User: Which surface of the S1 motif domain-containing protein from Odoribacter does this nanobody cover?

Target, possibly one domain of the protein: MKGFEICINDAAPIVAMTDSLVTLIISVGYADGDDMHIGGMDSKSNHLIWMNKKMSLGDKIKVRVREIDIASPLHMRYPSDREEMKKEYYKLKKKLEEEGKL

Starting nanobody: DVQLQESGGGSVQAGGSLTLSCTASGLVFSIWSAGWYRQAPGKERELIATIVLLSITKYKDSVQGRFIITRDNTGDNTKSTVTLQMNRLKPEDTAVYYCNTWDYKKYVHTWGQGTRVTVSS

Co-folded model of the target and the binder:
Amino acid sequence: MKGFEICINDAAPIVAMTDSLVTLIISVGYADGDDMHIGGMDSKSNHLIWMNKKMSLGDKIKVRVREIDIASPLHMRYPSDREEMKKEYYKLKKKLEEEGKL
Amino acid sequence: DVQLQESGGGSVQAGGSLTLSCTASGLVFSIWSAGWYRQAPGKERELIATIVLLSITKYKDSVQGRFIITRDNTGDNTKSTVTLQMNRLKPEDTAVYYCNTWDYKKYVHTWGQGTRVTVSS
């Protein structure tokens, strides 16, 4: 699927891809707006965040749109429904307990 | 706390139109998306329309082509008004409609109080 490959100051790339929409937002000018957001939404309307970063003078950002098979690990995932989030938490907890993992 | 003010609900005959409105106040730049949910009696709340930023829209199939979501920022970006134009309404569109916003910096959803829409056959 199409997504973003993003390199900040020659660091290892962040690869953002989902089955619905990814956005890159870079802003300057407000005290709370000097930042970069790499995020999106999946087809289940979960909100996805790979990065929120404060921008500094001299920051260099390289962006490429490309085909991506596997996205970088998410920083955060928020379901659109609190009850769905609760169900997924308990489902994962139960599975780990059954496998003897903490 | 951010509050959402919803308006525009009411009763209408099948085939009619209604416009719902939802206004958020404050610093609206970090509102990444807004959406309209609805909940019919005895059913789960469902997302029916989403707008990302100011213009990127997605609709549930049941409302595609009948409903139009828009968003405008006003007041030097201190207010954001999200509108749902509902056309060719059907009795199955009868529900309480809720506005929702997602703030990508605060990691929070904000919900409206709900507005009732009744569509008579």

Expert: It covers mainly a face of strands, including the target's L21, T23, H37, H47, I49 and Y78. Numbering is sequential along each chain, without an antibody scheme. All structures and affinity changes here are computed, and none is measured.

User: What does the mutant I56→L + K105→G, in CDR2 and CDR3, do?

Expert: It is expected to reduce affinity. The binder's I56 only grazes target L21, but its K105 forms a salt bridge with target D35 and a hydrogen bond to the target's D32 backbone. Glycine's lack of a charged side chain is the likelier cost, though the mutant has no reliable pose to check.

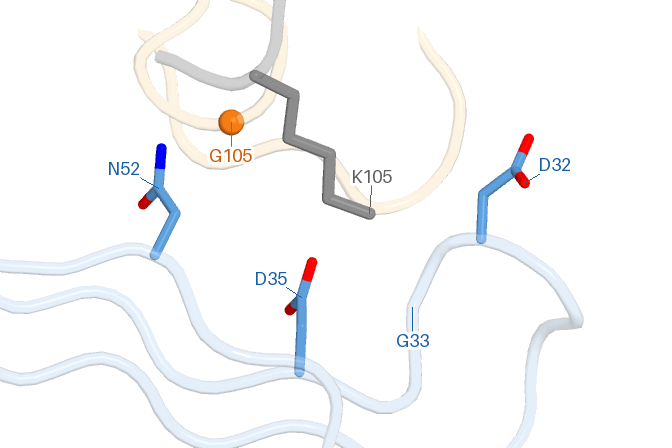
K105→G is overlaid on the earlier design's pose near target D32 and D35, with the old side chain gray, the new one orange and target residues blue. Only one of the repeated predictions is pictured each time, with dashes for its possible hydrogen bonds; the text counts only contacts that most of the models share.

User: What about W32→Q in CDR1 + Y104→L in CDR3?

Expert: Predicted affinity decreases, and the binding arrangement becomes uncertain. The binder's W32 lies against target L21, T23, G40, M41 and H47 and hydrogen-bonds to T23, while its Y104 rests on target H37. Removing both rings plausibly leaves this face poorly covered.

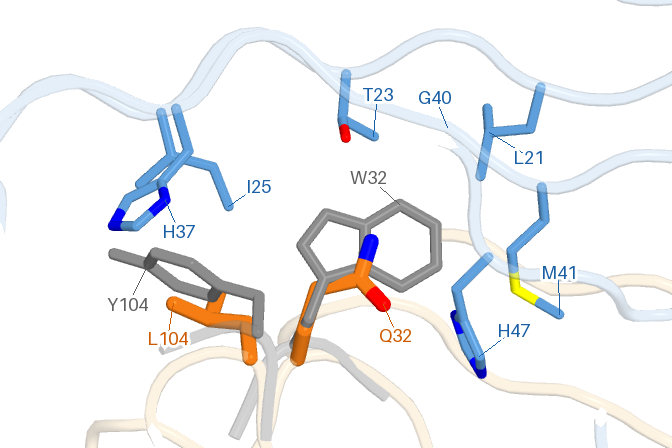
W32→Q + Y104→L is shown with target L21, T23, H37 and H47.

User: And L53→W in CDR2 + K105→N?

Expert: This pair is expected to reduce affinity, with no dependable pose. Tryptophan adds bulk where the binder's L53 just brushes target I25, and neutral asparagine cannot keep the salt bridge to target D35. Either could be responsible.

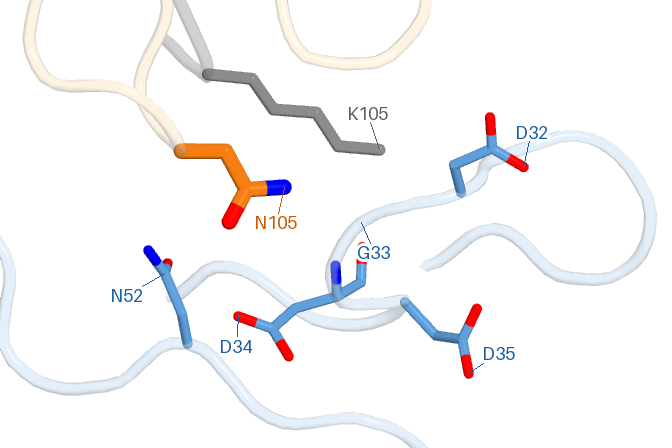
K105→N appears near target D32, D34 and D35.

User: How does V52→G in CDR2 + Y107→F in CDR3 fare?

Expert: Predicted affinity decreases, and the mutant's placement is unclear. The binder's V52 sits against target L21; its Y107 lies on target I49, M76 and Y78 and hydrogen-bonds to N52. Glycine removes a hydrophobic side chain and phenylalanine removes a hydroxyl, so both packing and hydrogen bonding may suffer.

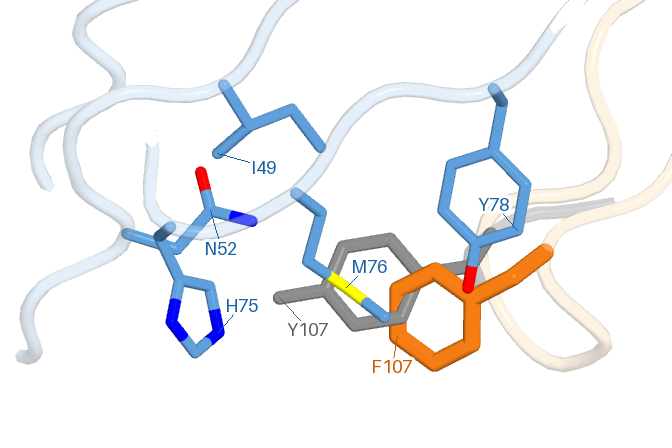
Y107→F is superimposed on the earlier design's pose beside target I49, N52, M76 and Y78.

User: What happens with W32→Y + I56→F?

Expert: It is expected to enhance affinity and becomes the running best. The binder's Y32 keeps the hydrogen bond to target T23 and the contacts with G40 and H47, trading L21 and M41 for I25. Its F56 now sits firmly against target L21. Elsewhere, binder V52 reaches target M41, and binder S33 and K58 gain hydrogen bonds to target H47 and the S43 backbone, respectively. The two rings may share this surface better, but neither can be credited alone.

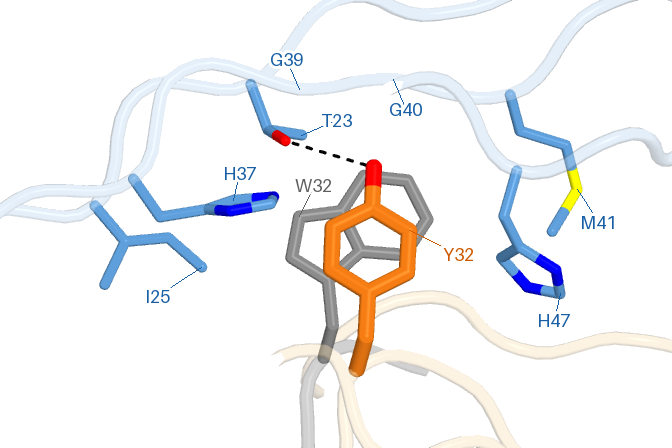
W32→Y is drawn among target T23, I25, G40 and H47.

User: From there, what about F56→R + Y104→I?

Expert: Predicted affinity decreases. The binder's R56 still touches target L21, but brings a charge to a hydrophobic side chain. Its I104 keeps target H37 and the backbone hydrogen bond to N52, yet loses the tyrosine's contact with I25. Target M41 gains binder Y32 but loses binder T50 and V52. Poorer hydrophobic packing is a plausible cause.

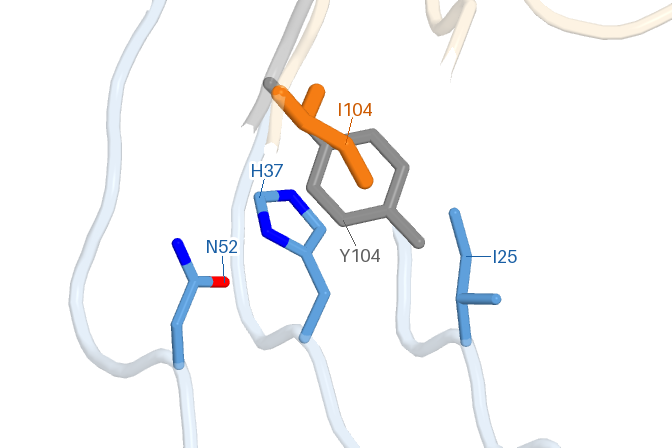
Y104→I is shown beside target I25, H37 and N52.

User: And Y32→R + Y107→F?

Expert: This is expected to reduce affinity sharply, and no trustworthy pose emerges. A flexible, charged arginine may fit poorly where the binder's Y32 lies against target T23, I25, G40 and H47. Phenylalanine again lacks a hydroxyl to offer target N52.

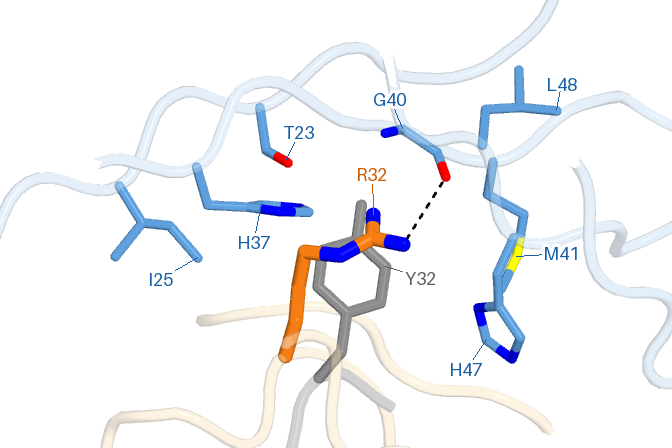
Y32→R appears with target T23, I25, G40 and H47.

User: What does Y104→W + H109→E, both in CDR3, do?

Expert: Predicted affinity decreases. The binder's W104 adds packing against target D35 and N52 while keeping I25 and H37, and binder position 109 shifts from target D81 to S80. However, binder Y32 and S33 both lose target H47, and Y32 takes over target M41 from binder V52. The larger ring may gain its contacts at CDR1's expense.

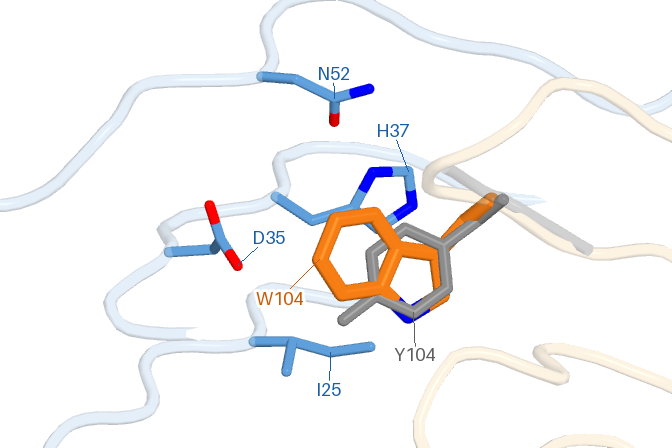
W104 from Y104→W is drawn with target I25, D35, H37 and N52.

User: How about S33→R in CDR1 + Y107→P?

Expert: A large decrease in affinity is predicted, without a credible pose. Arginine is far bulkier than the binder's S33, which hydrogen-bonds to target H47. Proline removes the aromatic ring lying on target I49, M76 and Y78, and may also distort CDR3.

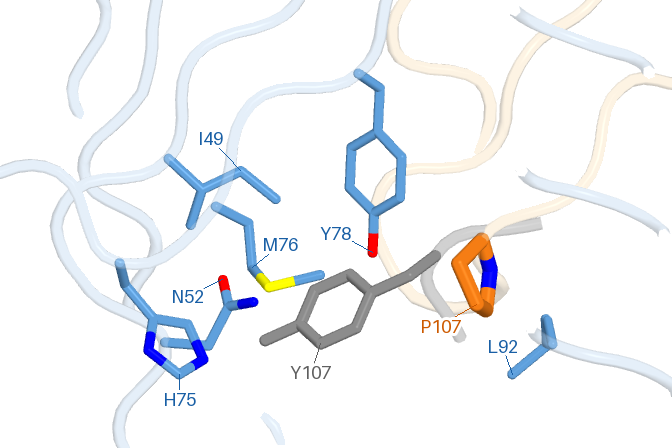
Y107→P is shown near target I49, N52, M76 and Y78.

User: And Y104→K + H109→D?

Expert: Predicted affinity increases, making this the running best. The binder's K104 retains the tyrosine's contacts with target I25 and H37 and its backbone hydrogen bond to N52. Binder D109 leaves target D81 to touch and hydrogen-bond with Y78. In the framework, binder Y37 gains a hydrogen bond to the target's S80 backbone, and binder L47 meets target D81. These new contacts may explain the gain, though the two replacements are not separated.

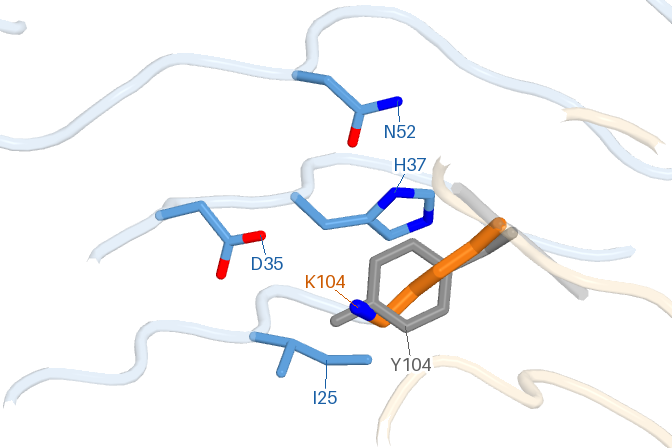
Y104→K is pictured with target I25, D35, H37 and N52.

User: On that design, what does Y32→T + K105→Y do?

Expert: It is expected to reduce affinity greatly, leaving the pose unresolved. Threonine is probably too short to cover what the binder's Y32 does, which now includes target H37. Tyrosine at binder position 105 also gives up the charge that pairs with target D35.

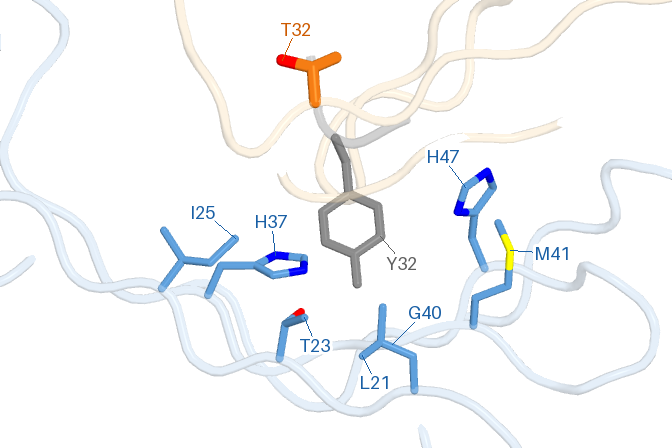
Y32→T is laid over the earlier design's pose near target T23, I25, H37 and H47.

User: What about Y32→N + F56→L?

Expert: Predicted affinity decreases steeply, with no convincing placement. Asparagine can form hydrogen bonds but lacks the ring that spans target T23 to H47, and leucine offers target L21 less surface than phenylalanine. Both may loosen the packing.

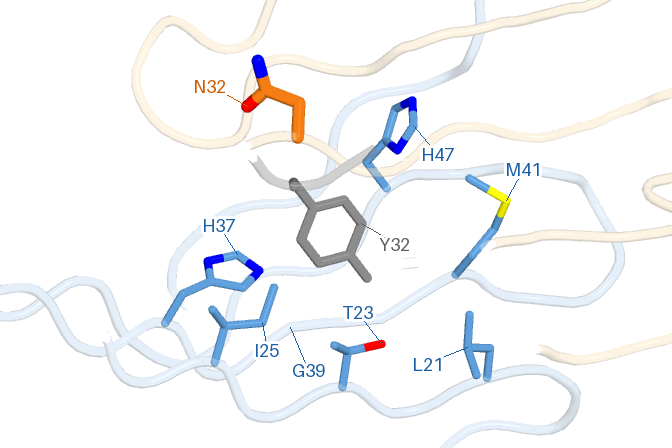
Y32→N is displayed among target L21, T23, I25 and H47.

User: And F29→S + S30→R in CDR1?

Expert: This mutant is expected to enhance affinity and takes over as the running best. The binder's F29 lies against target S27 and Y30, whereas S29 makes no stable contact. Binder position 30 has none before or after. The contacts do not explain the gain.

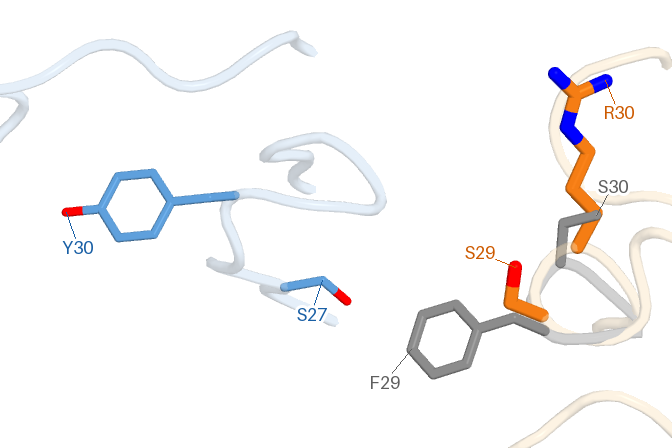
F29→S + S30→R is shown with target S27 and Y30.

User: How does F56→A + Y107→H compare with that?

Expert: It is expected to reduce affinity substantially. The binder's A56 hardly reaches target L21. Its H107 keeps target I49 and the hydrogen bond to N52, but exchanges the tyrosine's contacts with H75 and M76 for packing and a hydrogen bond with Y78. Binder D109 loses its hold on target Y78, and binder K58 leaves target S45. The new hydrogen bond apparently cannot offset these losses.

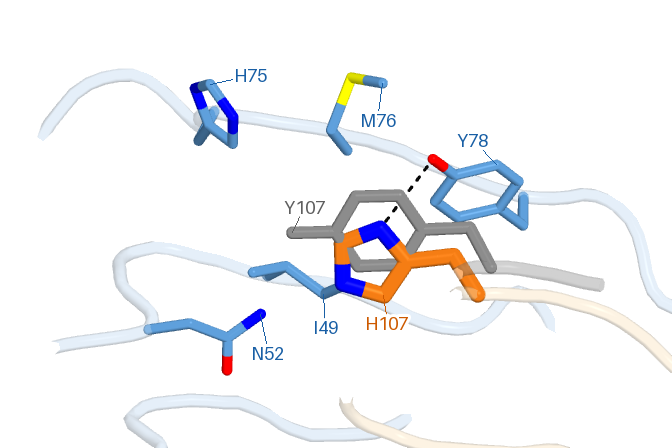
Y107→H appears beside target I49, N52, H75, M76 and Y78.

User: What happens with W102→F + K104→Y in CDR3?

Expert: Predicted affinity decreases. The binder's smaller F102 keeps target H47 and Y78 but loses I49. Its restored Y104 keeps target H37 and the backbone hydrogen bond to N52 but misses I25. Binder L53 also loses target I25, and binder K58 loses target S45. Thinner packing probably accounts for the drop.

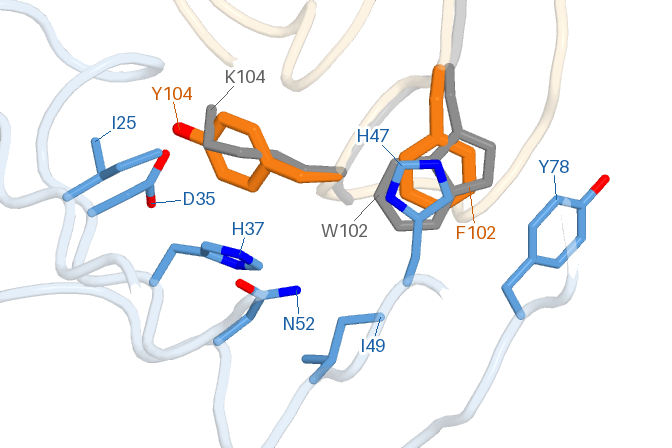
W102→F + K104→Y is drawn with target I25, H37, H47, I49 and Y78.

User: And L53→Y + Y107→V?

Expert: The pair is expected to reduce affinity markedly, and its pose is in doubt. Tyrosine may crowd the spot where the binder's L53 meets target I25. Valine lacks both Y107's reach across target I49, H75 and M76 and its hydroxyl for N52.

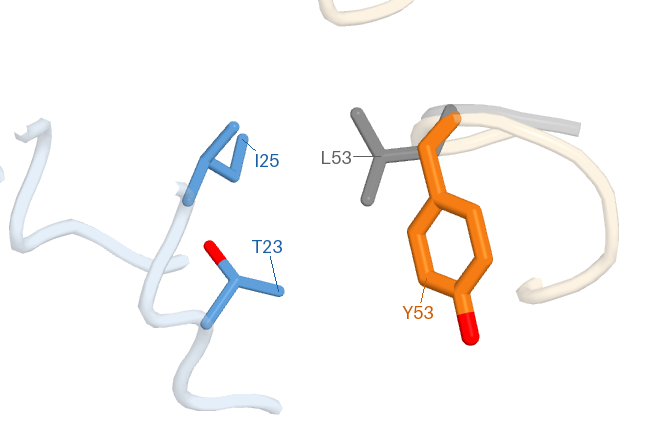
L53→Y is placed on the earlier design's pose near target T23 and I25.

User: Which design is best overall?

Expert: It carries F29→S + S30→R + W32→Y + I56→F + Y104→K + H109→D. Its predicted affinity is far higher than the starting design's, with moderate confidence in the interface.

Final nanobody: DVQLQESGGGSVQAGGSLTLSCTASGLVSRIYSAGWYRQAPGKERELIATIVLLSFTKYKDSVQGRFIITRDNTGDNTKSTVTLQMNRLKPEDTAVYYCNTWDKKKYVDTWGQGTRVTVSS

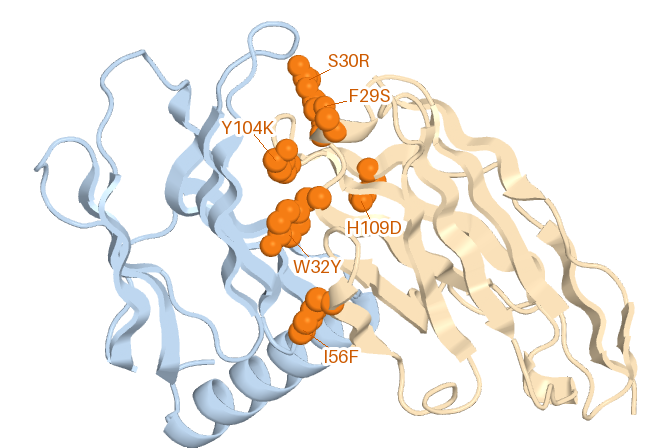
The whole final complex shows the target in pale blue, the binder in pale orange and side chains that differ from the start as orange spheres.

User: What does this target want from a binder?

Expert: The predictions favor aromatic cover across its strands: binder Y32 over target T23, I25 and H47, binder F56 on target L21, binder W102 on target H47, I49 and Y78, and binder Y107 on target I49 and M76 with a hydrogen bond to N52. Aliphatic V52 and L53 in the binder fill in against target L21, M41 and I25.

They also favor well-placed polar groups: binder K105 paired with target D35, small S33 bonding to target H47, and D109 bonding to target Y78. At binder position 104, the best design uses lysine to reach target I25 and H37, while the backbone hydrogen bond to target N52 survives several side chains.

In the binder, the predictions argue against nonaromatic residues at 32, losing the charge at 105, replacing Y107, shrinking 56 or 102, and bulky rings at 53. Because every mutant pairs two replacements, each single-position preference remains an inference.